The target, a single-stranded DNA-binding protein from Clostridium: MNKVNLIGRVTKNIELSTYGEEGKYAKFFIAINEYNKNKKEKLTDFIQIVAWGNNAVFLSKYVNKGDLIGIEGKLKTKTYNRDGMKKYSTEIHINHCDLIKKVEKKIG

The starting nanobody, numbered sequentially like the target: QVQLQESGGGVVGPGGSLRLACAFSGRISSINIIAWFRQTPGEERDFVAAIFMRSGATSYGDFVEGRFTITRDNAKNTVNLQMNFLKPEDTADYYCAANVRLSGYRLRRYWGQGTQVTVSS

Co-folded model of the target and the binder:
């Protein structure tokens, strides 16, 4: 089983990117806050999210910096070369996203 | 369609505890997340806690500071908020909300009517 559920705040506006002729994706970070009761401290993790297709379009269109979102996704390994060496990173690819709370903007 | 009903609000002294319940009915299988919010008059709603209905994964607002616990009771179709070490600042109307997935990536949120929590000496 490869399943991840996260709730976090988007750290910056989400830009829609393209690949191939009509492929769409978005890469962004969410901030996940957790309270350590023993130390009485807030801990924050920044987790990279990858969205594809219609999820990427939705996120870029309706979700702004500071918004609280929920995601369901899976962990994926990305392989790349740097300085002639094979490197690995772990990404979270989303299957579903939910907008939990928008940051409200005052107008007028 | 989804219906939500909060209960368990009341008056308690500082440092006290209350247990809120959010009873949900209707198209239950379409609910993805249930969340608690709170609101004082004239202010925007603050996020308190949320739970993923399928996985049981949870998250809390910063001001909670480990004092509240959100849980699901599958047998009773409720999501509960155990609130401990209550402070006067926790005085608010508490609302539960359900995020429901619709076709075409549209989301709909349903709200309960709220339950008042008052923390006073």
């Amino acid at each position: 089983m490869n399943k991840v559920n996260l709730i976090g705040r988007v750290t910056k506006n989400i830009e829609l990117s393209t690949y191939g002729e009509e492929g769409k994706y978005a890469k962004f970070f969410i901030a996940i806050n957790e309270y350590n009761k023993n130390k009485k401290e807030k801990l924050t993790d920044f987790i990279q999210i990858v969205a594809w297709g219609n999820n990427a379009v939705f996120l870029s269109k309706y979700v702004n910096k500071g918004d609280l979102i929920g995601i369901e996704g899976k962990l994926k390994t990305k392989t790349y070369n740097r300085d002639g060496m094979k490197k690995y990173s772990t990404e979270i690819h989303i299957n579903h996203c939910d907008l939990i709370k928008k940051v409200e903007k005052k107008i007028g | 369609q989804v219906q939500l009903q909060e209960s368990g609000g009341g008056v308690v002294g500082p440092g006290g505890s209350l247990r809120l319940a959010c009873a949900f009915s209707g198209r239950i299988s379409s609910i993805n997340i249930i969340a608690w919010f709170r609101q004082t008059p004239g202010e925007e709603r603050d996020f308190v806690a949320a739970i993923f209905m399928r996985s049981g994964a949870t998250s809390y607002g910063d001001f909670v500071e480990g004092r509240f616990t959100i849980t699901r009771d599958n047998a009773k179709n409720t999501v509960n908020l155990q609130m401990n070490f209550l402070k006067p600042e926790d005085t608010a109307d508490y609302y539960c909300a359900a995020n429901v997935r619709l076709s075409g990536y549209r989301l709909r949120r349903y709200w309960g009517q709220g339950t008042q929590v008052t923390v006073s000496s």

The site lay mainly on target strands bearing N5, I7, G70, E72 and H96 to K101, beside helical F58 and Y62. The binder's CDR1 met target D98 and I100, CDR2 covered N5 and I7 and reached E72, and CDR3 ran along H96 to I100. Binding was never measured, and all structures and effects described here were computed. Each mutant was compared with the baseline, the best design up to that point.

## Mutant 1

S59D+R109Q was predicted to be deleterious. Binder S59, in CDR2, had rested against target I7, while R109, in CDR3, had touched target I100 and hydrogen-bonded to its backbone. The mutant could not be placed reliably, so no new contacts explained the loss, and the starting design remained the baseline.

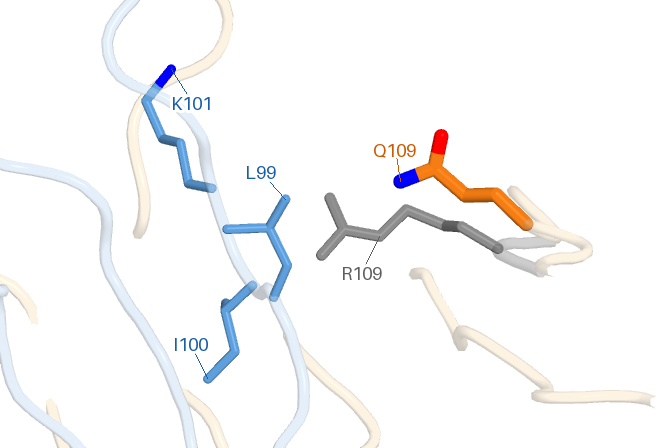
R109Q near target L99, I100 and K101, overlaid on the baseline pose, with the old side chain gray, the new one orange and target residues blue. In every panel, a dashed line is a polar contact in that particular model; the text counts only contacts that most of the models share.

## Mutant 2

R54K+S59D was predicted to be strongly deleterious. Binder R54, in CDR2, had formed a salt bridge with target E72. Lysine keeps the charge but has less reach and fewer hydrogen-bond donors. That may have mattered, but the pose was uncertain and position 59 had also changed.

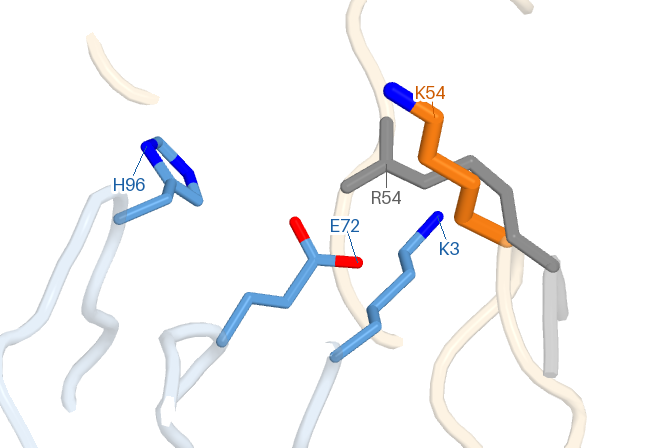
R54K with target K3, E72 and H96.

## Mutant 3

The CDR3 pair N99L+Y105G was predicted to be neutral and was not kept. Binder residue 99 exchanged a hydrogen bond to the backbone of target L99 for nonpolar contact with I100. Glycine at 105 lost the tyrosine's contact with target N54. Either both changes mattered little or they offset each other.

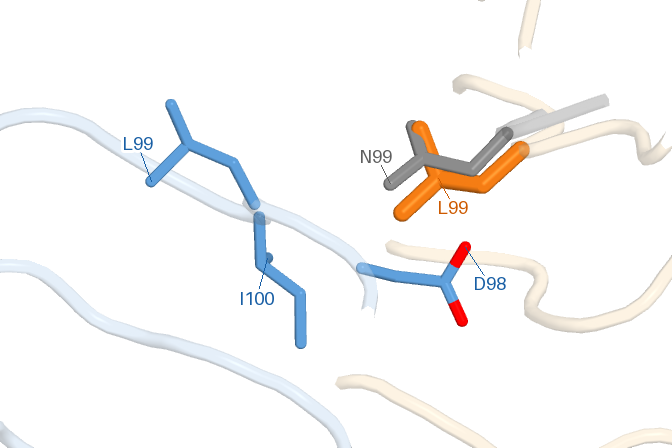
N99L with target D98, L99 and I100.

## Mutant 4

For I33Y+R109S, the prediction was strongly deleterious. Binder I33, in CDR1, had sat against target D98 and I100, where a tyrosine ring may have been too bulky. Serine was probably too short to reproduce the bond from R109 to the target backbone. No dependable pose emerged to test either idea.

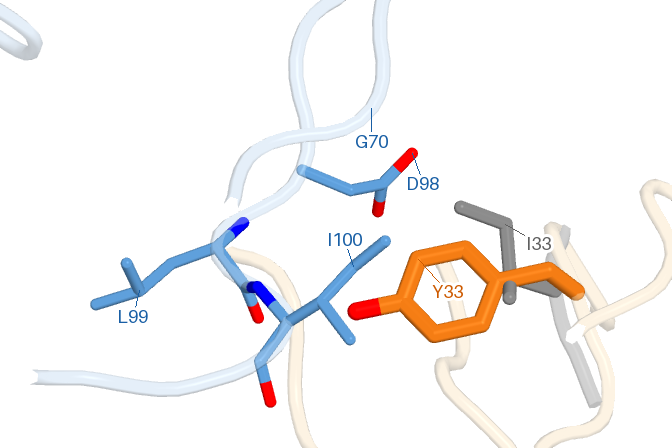
I33Y overlaid on the baseline pose, with target G70, D98, L99 and I100.

## Mutant 5

N32L+Y105K was likewise predicted to be strongly deleterious, and its placement was unresolved. Binder N32 had hydrogen-bonded to target D98, which a leucine side chain cannot do. Lysine replaced the ring beside target N54 with a positive charge. Either could have been responsible.

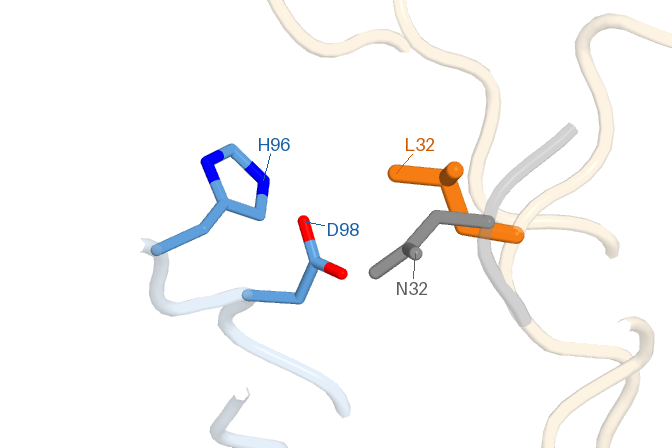
N32L with target H96 and D98.

## Mutant 6

A50W+R109L had a strongly deleterious predicted effect. Binder A50, in CDR2, had only grazed target I7, but tryptophan may have needed far more room than was available. Leucine at 109 removed the side-chain donor to the backbone of target I100. Without a credible pose, both explanations remained inferences.

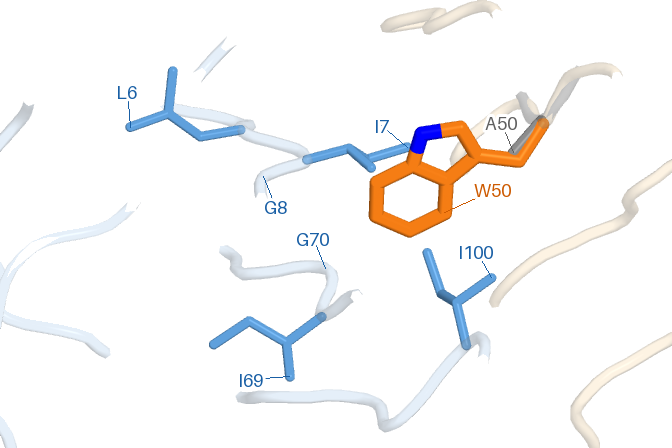
A50W overlaid on the baseline pose, with target L6, I7, G8, G70 and I100.

## Mutant 7

Together, F52Y+S59N+R109L were predicted to be strongly deleterious, with no trustworthy placement. Binder F52, in CDR2, had covered target N5, L6, I7, G70 and I71, and an added hydroxyl might have been buried there without a partner. The changes beside target I7 and I100, at binder 59 and 109, prevented assigning blame.

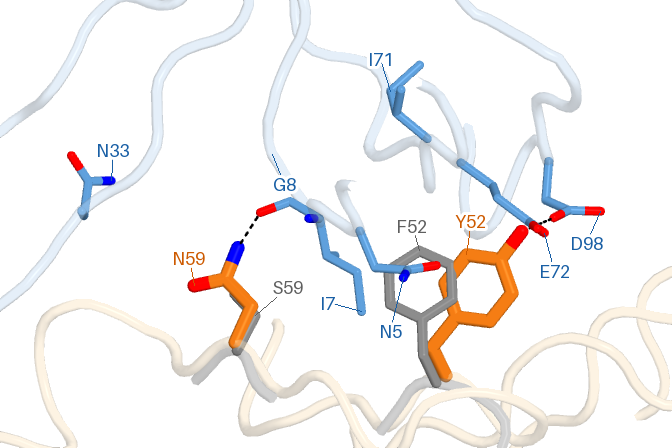
F52Y and S59N with target N5, I7, N33, I71 and E72.

## Mutant 8

N99L+Y105L was predicted to be neutral, leaving the baseline unchanged. Binder L99 again met target I100, and L105 touched target F58 as well as N54. The salt bridge from binder R54 to target E72 disappeared, so it was either dispensable here or compensated by the new nonpolar contacts.

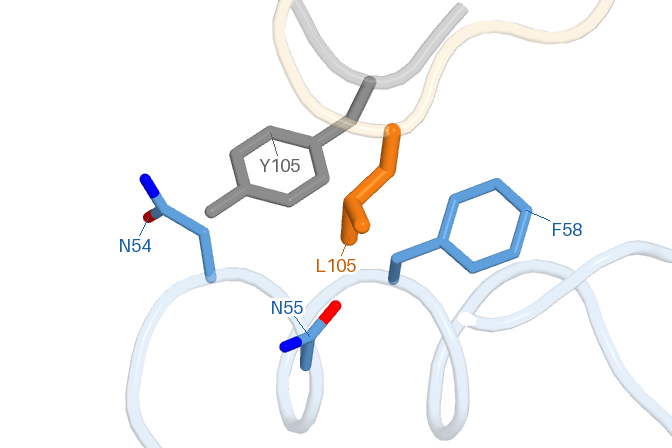
Y105L with target N54, N55 and F58.

## Mutant 9

A strongly deleterious effect was predicted for I33H+F52N. Both mutations put polar groups where hydrophobic binder side chains had lain, against target I100 and I7 respectively. Lost nonpolar packing was a plausible cause, although the complex was too uncertain to show it.

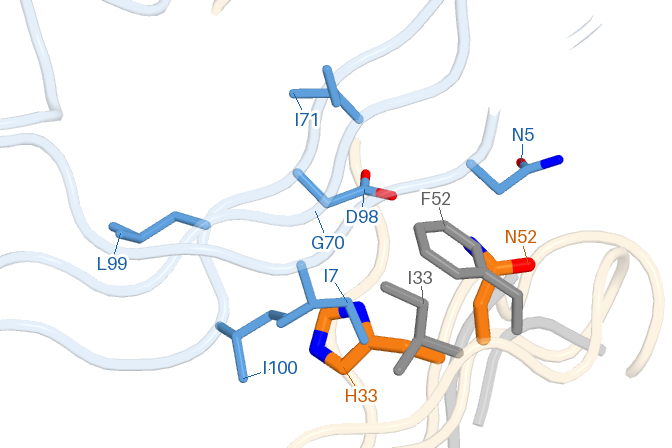
I33H and F52N with target N5, I7, G70, D98 and I100.

## Mutant 10

S59D+N99P+R109Q was predicted to be beneficial and became the baseline. Binder P99 lay against target L99 and I100, replacing the asparagine's hydrogen bond. D59 still touched target I7, and Q109 preserved the bond to the I100 backbone. Binder N32, F52 and A57 gained contact with target H96, E72 and N5 respectively, while framework R45 and F47 lost links to K101 and I100.

This design differed from mutant 1 only by N99P, so proline accounted for the reversal in this background. It may have stiffened CDR3 in a shape suited to the target strand.

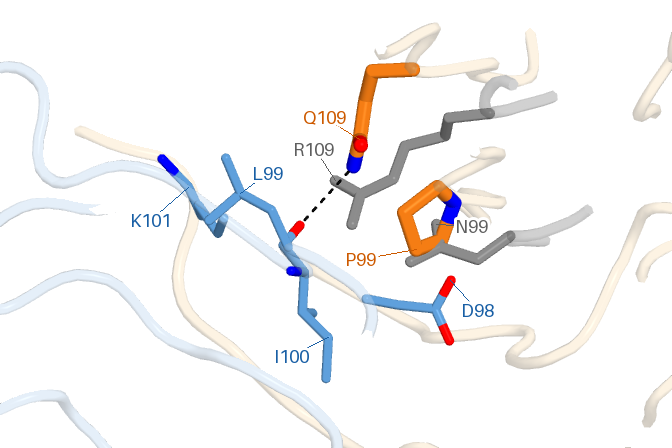
N99P and R109Q with target D98, L99, I100 and K101.

## Mutant 11

P99A+L102K, both in CDR3, was predicted to be deleterious. Alanine only brushed target D98 and L99, where proline had fitted against L99 and I100. Neither leucine nor lysine at binder 102 made lasting contact. Losing the proline ring was the more direct explanation, though an indirect effect of lysine remained possible.

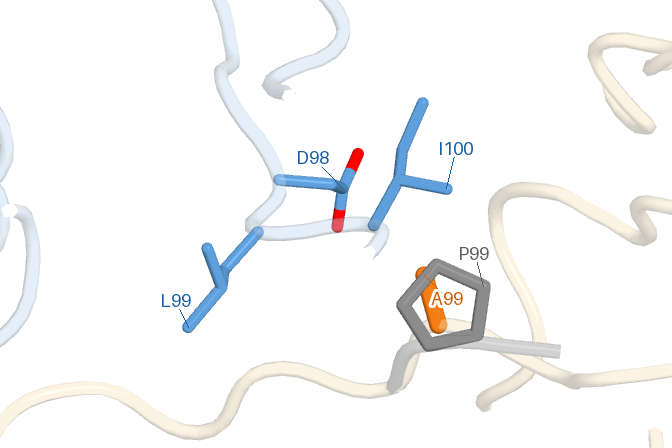
P99A with target D98, L99 and I100.

## Mutant 12

A57Y+P99V+R106Y was predicted to be strongly deleterious. Binder Y57 kept contact with target N5, V99 met D98 and I100, and Y106 skimmed N55 and H96 to D98 instead of Y62. Binder F52 lost contact with target N5 and I71. The tyrosine at 57 may have displaced it, and valine lacked proline's backbone restraint, but neither effect was isolated.

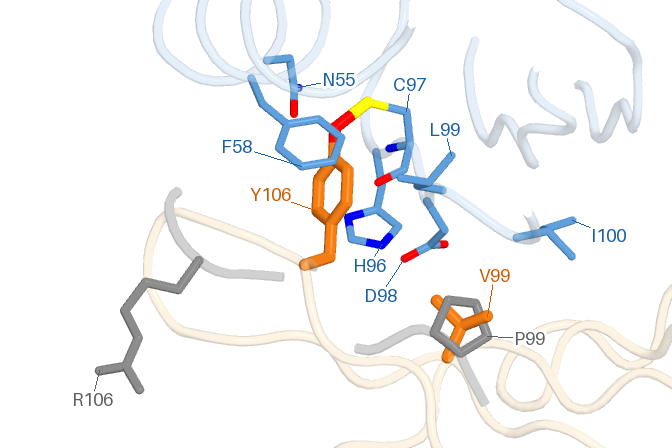
P99V and R106Y with target N55, F58 and H96 to I100.

## Mutant 13

S30G+Y105E was predicted to be beneficial, and both mutations were carried forward. Binder residue 30, in CDR1, had no persistent contact before or after. In the baseline, Y105 had touched target V57 and made hydrogen bonds with N54 and Y62, whereas E105 only grazed K61 and Y62. These contacts did not explain the gain. Attraction to target K61 or a more flexible CDR1 might have contributed.

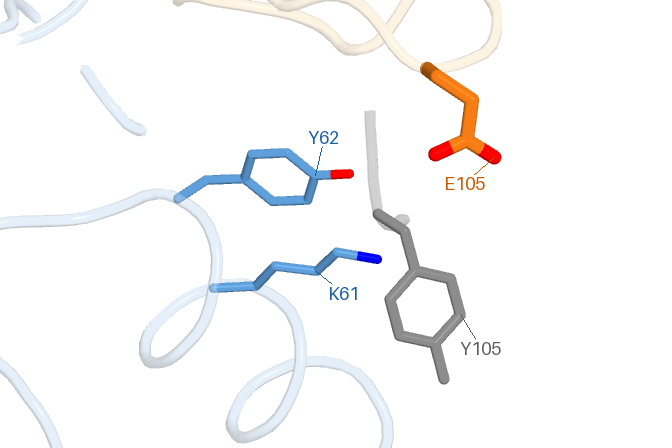
Y105E with target K61 and Y62, the old binder overlaid on the new pose.

## Mutant 14

The prediction for D59S+P99A was deleterious. Binder residue 59 touched target I7 either way. P99, by then resting against target D98, gave way to an alanine with only glancing contacts along D98 to I100. A new hydrogen bond from binder R54 to target H96 did not compensate. As in mutant 11, the result suggested that proline mattered.

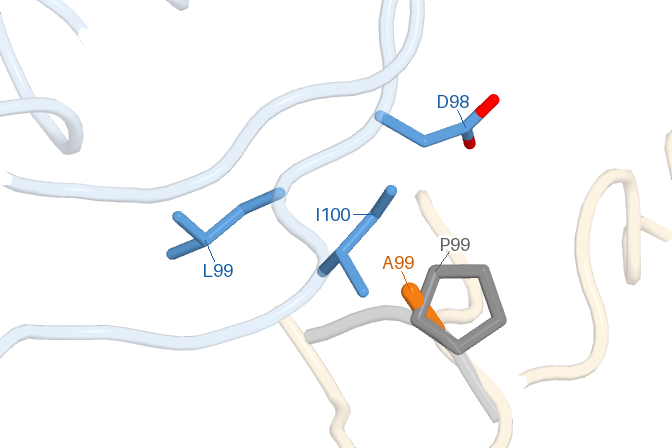
P99A beside target D98, L99 and I100.

## Mutant 15

R54M+A57V, both in CDR2, was predicted to be strongly deleterious. Uncharged methionine lost the salt bridge to target E72 and found no other steady partner, while valine kept alanine's contact with target N5. The missing arginine was a likely cause, but mutant 8 had tolerated losing that bridge, and extra bulk at binder 57 could also have hurt.

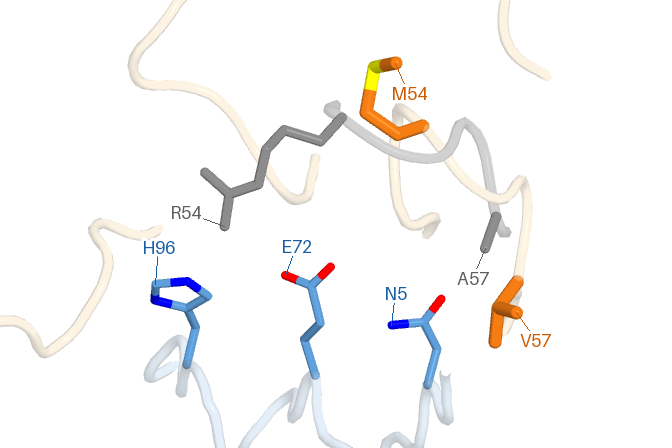
R54M and A57V with target N5, E72 and H96.

## Mutant 16

N32G+I33V was predicted to be beneficial and was adopted. In the baseline, binder N32 had hydrogen-bonded to target E72, and I33 had touched G70, D98 and I100. Now the backbones of G32 and V33 both bonded to target D98, and valine retained contact with I100. The backbone of binder G30 also bonded to target H96, and R54 settled against that histidine. Smaller side chains apparently let CDR1 approach more closely, though the two contributions were not separated.

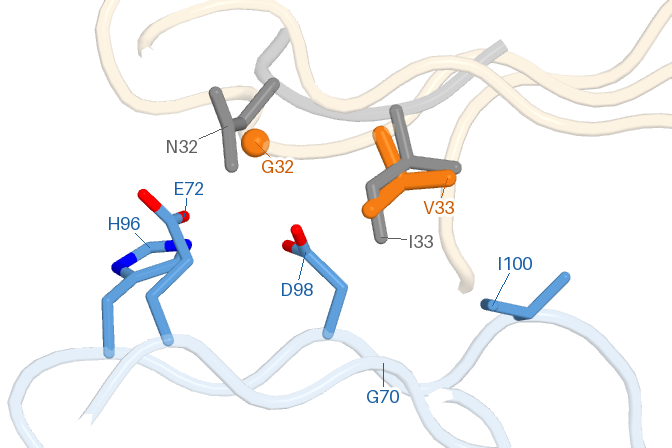
N32G and I33V with target G70, E72, H96, D98 and I100.

## The resulting design

The best design overall was mutant 16: QVQLQESGGGVVGPGGSLRLACAFSGRISGIGVIAWFRQTPGEERDFVAAIFMRSGATDYGDFVEGRFTITRDNAKNTVNLQMNFLKPEDTADYYCAAPVRLSGERLRQYWGQGTQVTVSS

It carried S30G+N32G+I33V+S59D+N99P+Y105E+R109Q. Its modelled interface was confident, and it was predicted to be a large improvement on the start.

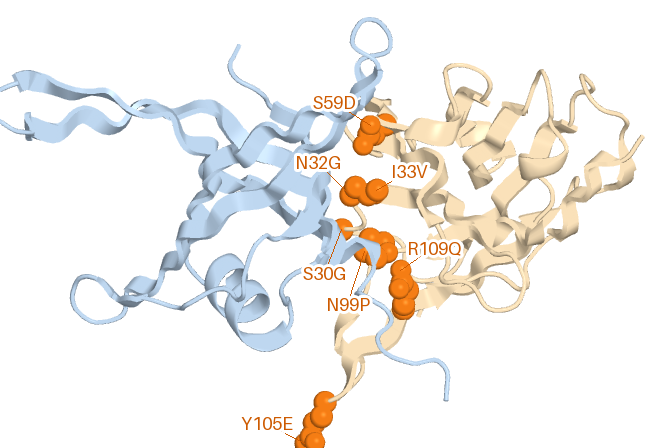
The final complex, with the target pale blue, the binder pale orange and side chains that differ from the start as orange spheres.

## What the target wanted

The predictions favored a close fit along target H96 to I100. In CDR1, this meant glycines at binder 30 and 32 and a compact hydrophobic residue at 33, with the backbone supplying hydrogen bonds to H96 and D98. In CDR3, proline at 99 had the clearest support. Binder V100 paired its backbone with target L99, and a side-chain donor such as glutamine at 109 reached the I100 backbone.

The favored CDR2 kept phenylalanine at 52 over target N5, I7 and G70, arginine at 54 toward E72 and H96, and alanine at 57. Binder L102 and L107 added nonpolar contact with target Y62, while position 105 needed no aromatic ring.

Changes to avoid, although seen only in combinations, were bulky residues at binder 33, 50 or 57, leucine at 32, polar replacements at 52, loss of arginine at 54 or proline at 99, and serine or leucine at 109.